The target is an Rrf2 family transcriptional regulator from Fusobacterium: MKLIQESVYGIKLTKYLGILKKGEIANAKDISREVGVSVKFALKILRILRKNKIIESYRGITGGYELKKEEVSVYEIIKALQGDLYIANDFKDKEKELEDEIEKELKKIQEDVINNLKQLKIKKNL

The starting binder is a nanobody: QVQLQESGGGLVQAGGSLRLSCAASGNTYGVFVLGWYRQAPGKEREFVAAITGAGITNYADSVKGRFTISRDNAKNTVYLQMNSLKPEDTAVYYCASLLNGYWGQGTQVTVSS

A model of the two together, with the target as the first chain:
């Protein structure tokens, strides 16, 4: 169960957009500078977040990005950027019954982490 | 590693003012968005104010017009000027790096009526 770099920075980019005042949008250059990544890497993440309807984009010299929703969970961001989190591939299949008590406990731990991530919210306009 | 150290807390009468400071030290590269949260006993920690590396500010509605966040980049320090203090402002005030997850130890602000 590991966050890839895109998910780590996707959470940071989304948090940054949540800090903006009502009516403010941020361009990719400012976002990349404040988050500490290259513009190219920021744009890669921003495209995926937009495709998954987490953020909105506006074209033009005064364009930029903002959160689309009033709130978004950390889980939604992770799922958009890397898919579901699993300790092991065998835990991905919810219909497959695990016979080992350790595997059952690991599956429970996985579900608890996922549920906690669903409760972590990033709010628009603080 | 980044360390955030708050100072300037204390006891003040309602209507009074305090200025909090947060000094950032260590490897501060990439730690640009700084701010303040506060927590009263038995309550959830709440956002107070933030300032970006470019100087863009945002405030919680409850403090807007009374509190001002500012920064001195030469000193790696952010400030929270708190005016027109109310008993409801009584809390431990924490400096935080909003994107990086660093927190200070907190400084107590007590506003007596």
């Amino acid at each position: 169960m590991k966050l890839i770099q895109e998910s780590v920075y996707g959470i940071k980019l989304t948090k940054y957009l949540g800090i903006l005042k009502k009516g403010e949008i941020a361009n990719a250059k400012d976002i990349s500078r404040e988050v500490g990544v290259s513009v190219k890497f920021a744009l890669k993440i921003l495209r995926i977040l937009r495709k998954n309807k987490i953020i909105e984009s506006y074209r033009g010299i005064t364009g930029g990005y903002e959160l689309k929703k009033e709130e978004v969970s950390v889980y939604e961001i992770i799922k958009a950027l890397q898919g579901d989190l699993y300790i092991a591939n065998d835990f991905k299949d919810k219909e497959k019954e695990l016979e080992d008590e350790i595997e059952k406990e690991l599956k429970k731990i996985q579900e608890d982490v996922i549920n906690n991530l669903k409760q972590l919210k990033i709010k628009k306009n603080l | 590693q980044v360390q955030l150290q708050e100072s300037g807390g204390g006891l003040v009468q309602a209507g009074g003012s305090l200025r909090l400071s947060c000094a950032a030290s260590g490897n501060t590269y990439g730690v640009f968005v700084l701010g303040w949260y506060r927590q009263a006993p038995g309550k959830e920690r709440e956002f107070v104010a933030a300032i970006t590396g470019a100087g863009i500010t945002n405030y919680a509605d409850s403090v807007k017009g009374r509190f001002t966040i500012s920064r001195d980049n030469a000193k790696n320090t952010v400030y929270l000027q708190m005016n027109s203090l109310k008993p409801e402002d009584t809390a431990v005030y924490y400096c935080a790096s909003l994107l990086n997850g660093y927190w200070g130890q907190g400084t107590q602000v007590t506003v007596s009526s």

The site combines helical target residues, including Lys15, Tyr16, Ile19 and Glu34, with neighboring loops. Initially, the binder's Phe32 and Val33 (CDR1) rest against Glu34 and Tyr16 respectively, CDR2 hydrogen-bonds to Ile19, Lys21 and Glu34, and Leu98 and Leu99 (CDR3) cover Lys15, Tyr16, Ile19 and Val35. Framework Phe47 meets the target's Leu126. Numbering is sequential along each chain, without an antibody scheme. All structures and effects described here are model-based predictions, untested by experiment.

## Trial 1: V33F

The V33F variant is predicted to bind far less tightly than the starting design. Val33 lies against the target's Tyr16, and with phenylalanine no reliable complex emerges. The space probably suits a small branched side chain better than a ring.

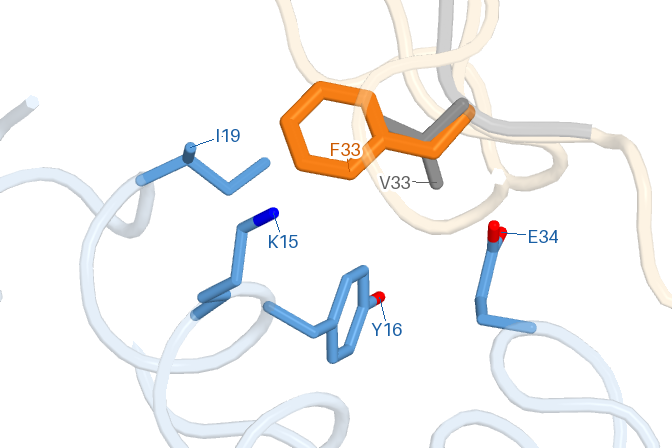
V33F near the target's Lys15, Tyr16, Ile19 and Glu34, with the old side chain gray, the new one orange and target residues blue. Dashes in these pictures mark polar contacts in a single prediction; the text goes by what most predictions agree on, which may be fewer bonds.

## Trial 2: I56P

I56P strengthens predicted binding and enters the working design. Both residues at this CDR2 position only graze the target's Glu24, although the binder's Val33 gains contact with Glu34. Proline may help by restraining the loop.

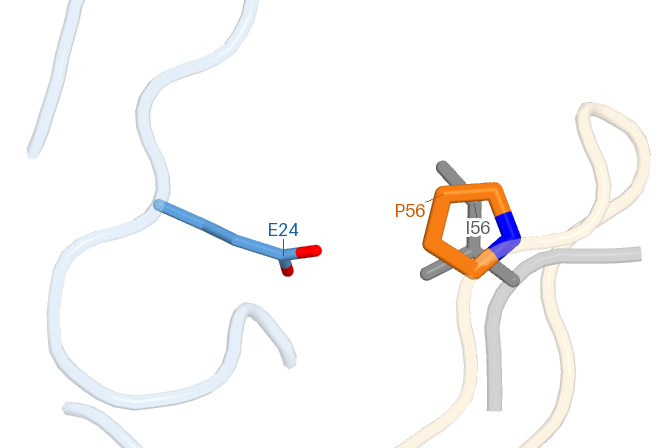
I56P beside the target's Glu24.

## Trial 3: Y29L/G53W/A54G

The computed outcome of Y29L/G53W/A54G is a large loss, with no dependable binding geometry. Tyr29 has no lasting target contact, but Gly53 and Ala54 both hydrogen-bond through their backbones to the target's Glu34. Added bulk or flexibility could disturb that turn, though no single mutation can be blamed.

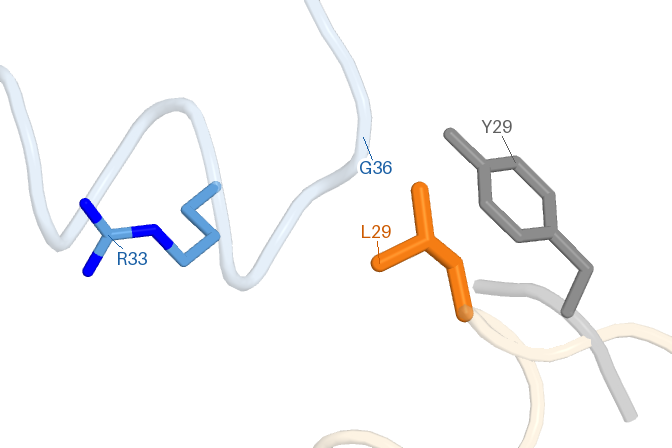
Y29L, overlaid on the earlier pose, near the target's Arg33 and Gly36.

## Trial 4: V33L/N58T/L99Y

V33L/N58T/L99Y sharply decreases predicted affinity, leaving the binder's placement uncertain. Val33 and Leu99 both lie against the target's Tyr16, while Asn58 hydrogen-bonds to the backbone of its Ile19. Enlarging two packing residues and shortening a polar one could each contribute.

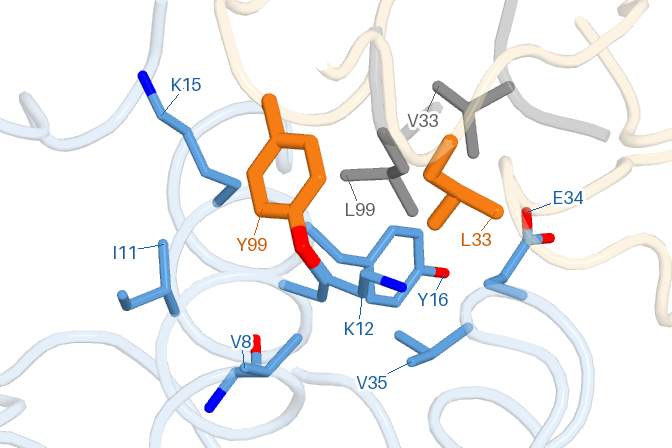
L99Y and V33L near the target's Lys12, Lys15, Tyr16, Glu34 and Val35.

## Trial 5: G101A

Against the working design, G101A ranks lower for predicted binding. Neither residue at this CDR3 position touches the target consistently, so contacts do not explain the loss. The loop may need glycine's backbone freedom.

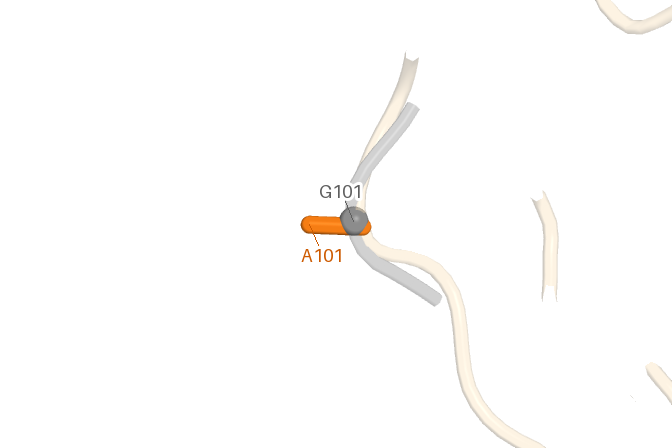
G101A, with no target residue close enough to draw.

## Trial 6: G30L/N58L/N100Q

The G30L/N58L/N100Q variant is expected to bind much less tightly, and it finds no convincing position on the target. Gly30 and Asn100 only brush the target's Glu34 and Lys12 respectively. Leucine cannot reproduce the side-chain hydrogen bond from Asn58 to the target's Ile19, a plausible but unisolated cause.

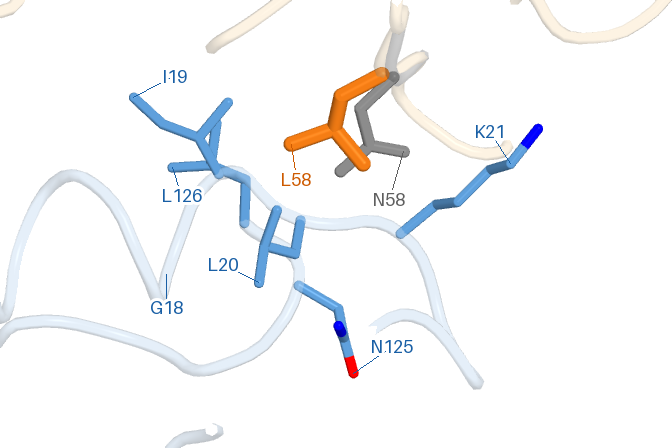
N58L, overlaid on the earlier pose, near the target's Ile19, Leu20, Lys21 and Leu126.

## Trial 7: G30A/P56A/L98A

G30A/P56A/L98A greatly weakens modelled binding, and the complex becomes ill-defined. Leu98 hydrogen-bonds through its backbone to the target's Lys15 and covers Ile19, a nonpolar contact that alanine is probably too short to keep. The other two mutations alter loop flexibility at marginal contacts and may share responsibility.

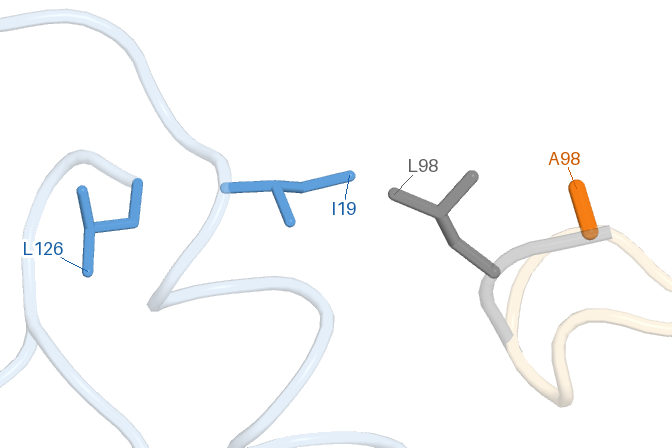
L98A near the target's Ile19 and Leu126.

## Trial 8: G30L

The predicted outcome of G30L alone is a loss. The faint contact between Gly30 and the target's Glu34 disappears, leucine finds no partner, and the binder shifts. Glycine may permit a CDR1 shape that larger residues disfavor. The loss is milder than in trial 6, suggesting that N58L, N100Q or both add harm there.

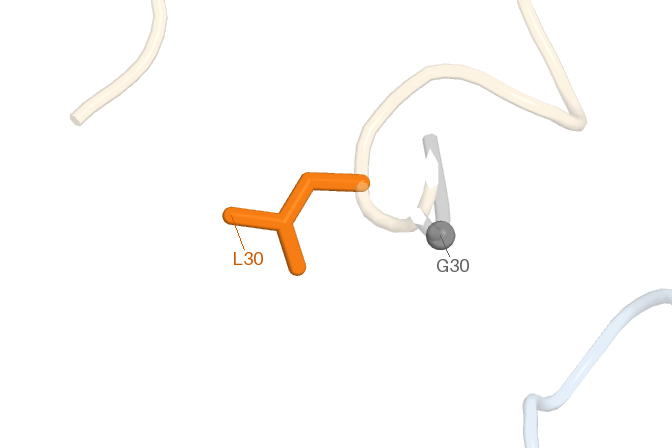
G30L, with the old binder overlaid on the new pose and no target residue close enough to draw.

## Trial 9: F32M

F32M leaves predicted affinity essentially unaltered and is not kept. Phe32 touches the target's Arg33 and Glu34, whereas methionine retains only Glu34. Elsewhere, the binder's Tyr29 gains contact with Gly36 and its Val33 loses Glu34. An aromatic ring appears dispensable here.

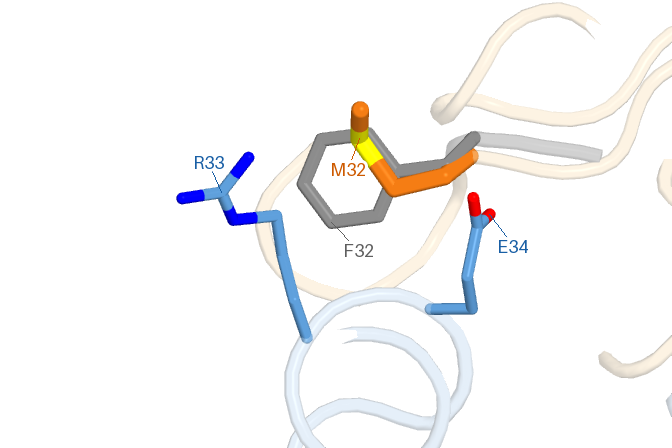
F32M beside the target's Arg33 and Glu34.

## Trial 10: F32Y/G53S/N58R

F32Y/G53S/N58R ranks below the working design for computed binding. Tyr32 trades the target's Arg33 for Gly36, and Ser53 adds a hydrogen bond to Glu34. Arg58 keeps the bond to Ile19, extends over Leu20 and forms a salt bridge with Glu24. However, the binder's Thr52 moves from Tyr16 to Glu34, and its Leu98 loses Ile19. The polar gains may not repay this lost nonpolar packing.

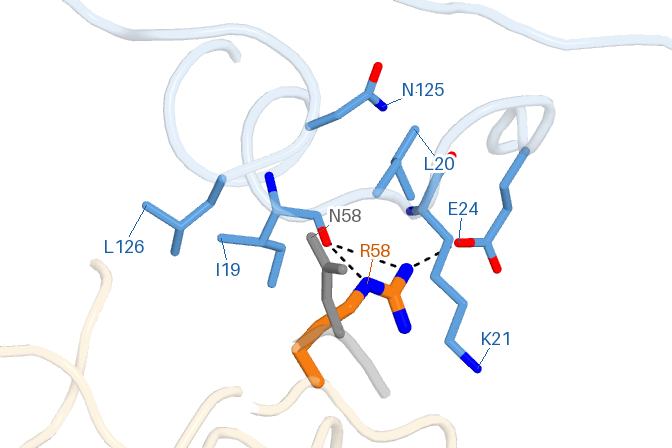
N58R near the target's Ile19, Leu20, Lys21 and Glu24.

## Trial 11: V33K

The V33K variant is predicted to bind far less tightly, with no well-defined complex. Val33 touches the target's Tyr16 and Glu34, and a positive charge near that glutamate might seem attractive. Yet lysine fares as badly as phenylalanine, suggesting that size is the limit.

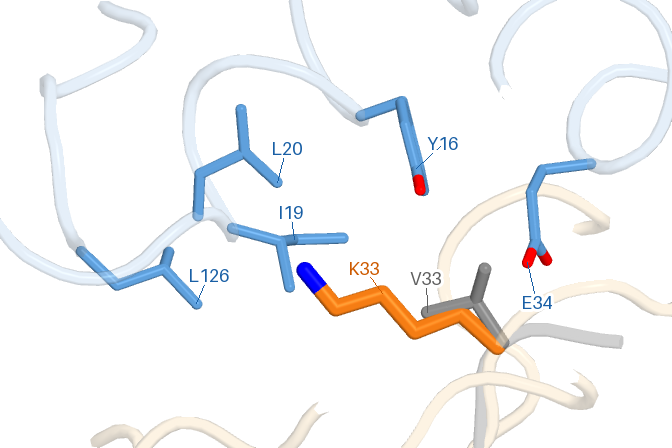
V33K, overlaid on the earlier pose, near the target's Tyr16, Ile19 and Glu34.

## Trial 12: V31G/G53N/P56R

V31G/G53N/P56R strengthens predicted binding, and all three mutations are carried forward. Where proline hardly reaches the target's Glu24, Arg56 forms salt bridges with Glu24 and Asp30, hydrogen-bonds to the Ile25 backbone and lies along Leu20. Its long chain and charged tip suit this partly nonpolar, partly acidic patch.

Asn53 keeps the backbone bond to the target's Glu34 and adds side-chain contact and another hydrogen bond, while position 31 remains out of contact. The binder's Asn100 gains a hydrogen bond to Lys12, although Phe32 loses its contacts and Thr52 loosens from Tyr16. Arg56 is the most plausible contributor, but it is not tested alone.

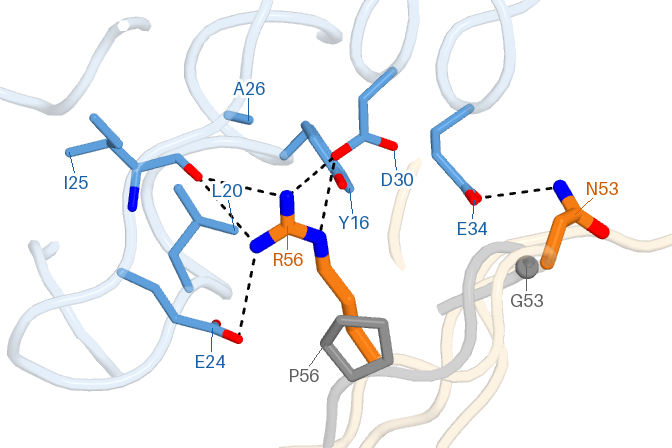
P56R and G53N near the target's Leu20, Glu24, Ile25, Asp30 and Glu34.

## Trial 13: L99Y

The modelled outcome of L99Y alone is a large loss, with no credible docking arrangement. Leu99 fits against the target's Lys15, Tyr16 and Val35 and makes a backbone hydrogen bond to Lys15. A rigid phenol ring probably cannot fit there, which could suffice to explain trial 4.

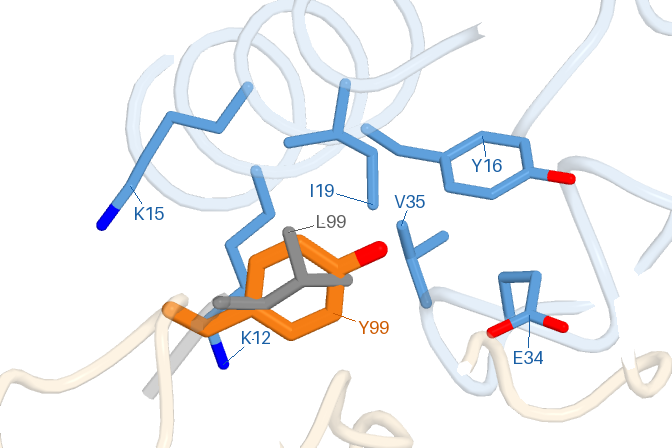
L99Y among the target's Lys12, Lys15, Tyr16 and Val35.

## Trial 14: L99W

L99W steeply decreases expected affinity, and again no reliable complex forms in the model. Tryptophan is hydrophobic, but much broader than the leucine lodged among the target's Lys15, Tyr16 and Val35. Together, the two aromatic replacements suggest that shape matters more than added nonpolar surface.

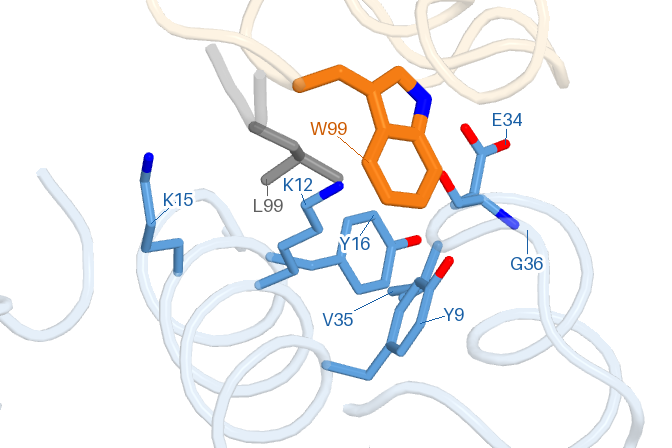
L99W, overlaid on the earlier pose, near the target's Lys15, Tyr16 and Val35.

## Trial 15: T52Y

Compared with the working design, T52Y ranks far lower for predicted binding. Thr52 in CDR2 makes only light contact with the target's Tyr16 and Glu34, yet tyrosine leaves the binder without a settled position. Light contact evidently need not mean spare room, and the ring may crowd this part of the interface.

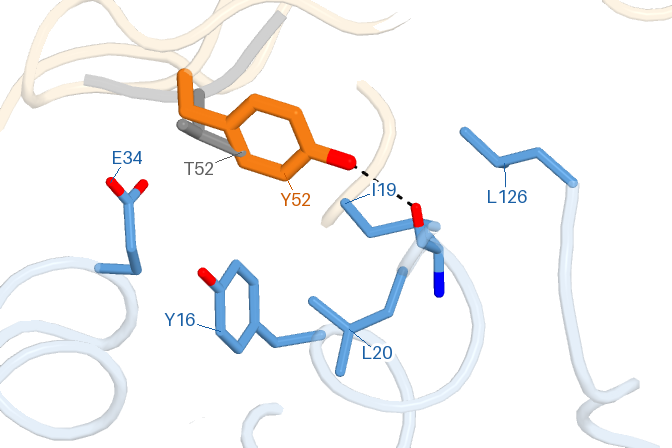
T52Y near the target's Tyr16, Ile19, Leu20 and Glu34.

## Trial 16: F32R

The F32R variant is predicted to bind more tightly and becomes the working design. Phe32 no longer has a persistent partner, whereas arginine hydrogen-bonds to the backbone of the target's Arg33 and lies against Glu34. The binder's Tyr29 gains contact with Gly36, and Thr52 regains Tyr16. Arginine probably helps by offering a long-reaching hydrogen-bond donor, which phenylalanine and methionine lack.

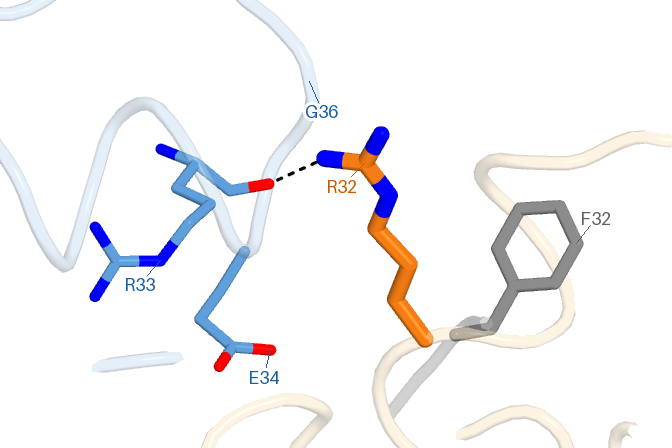
F32R near the target's Arg33, Glu34 and Gly36.

## Trial 17: N58A

N58A weakens predicted binding, so asparagine stays. Alanine gives up the hydrogen bond to the target's Ile19 backbone and the contact with Lys21, retaining only a glancing touch on Ile19. The binder's Arg56 gains a hydrogen bond to Tyr16, but Val33 loses contact with that ring. The amide seems to help seat CDR2, consistent with the losses in combinations that replace it.

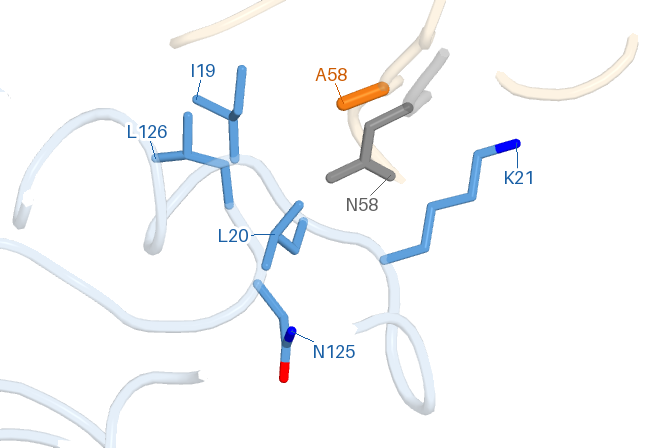
N58A near the target's Ile19, Leu20 and Lys21.

## What the predictions favor

The best design, from trial 16, carries V31G/F32R/G53N/I56R: QVQLQESGGGLVQAGGSLRLSCAASGNTYGGRVLGWYRQAPGKEREFVAAITNAGRTNYADSVKGRFTISRDNAKNTVYLQMNSLKPEDTAVYYCASLLNGYWGQGTQVTVSS

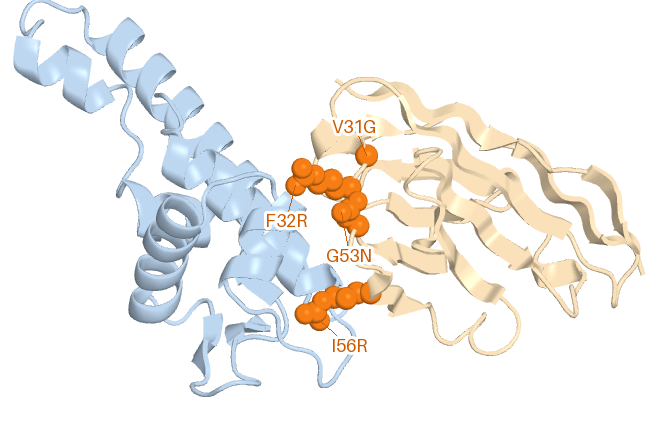
The final complex, with the target pale blue, the binder pale orange and side chains that differ from the start as orange spheres.

This design is predicted to bind far better than the start, with a confidently modelled interface. The predictions favor compact side chains around the target's Lys15, Tyr16, Ile19 and Val35, supplied by the binder's Val33, Thr52, Leu98 and Leu99. They also favor a network of hydrogen bonds: from the backbones of binder residues 53 and 54 to Glu34, from those of 98 and 99 to Lys15, and from the amide of Asn58 to the Ile19 backbone.

Around that core, long, positively charged side chains are favored where they find partners, with the binder's Arg56 reaching Glu24 and Asp30 and its Arg32 reaching the Arg33 backbone. The changes to avoid are aromatic rings at binder positions 33, 52 and 99, lysine at 33, removal of the Asn58 amide, and replacement of Gly30 or Gly101, which appear to matter despite making little or no contact.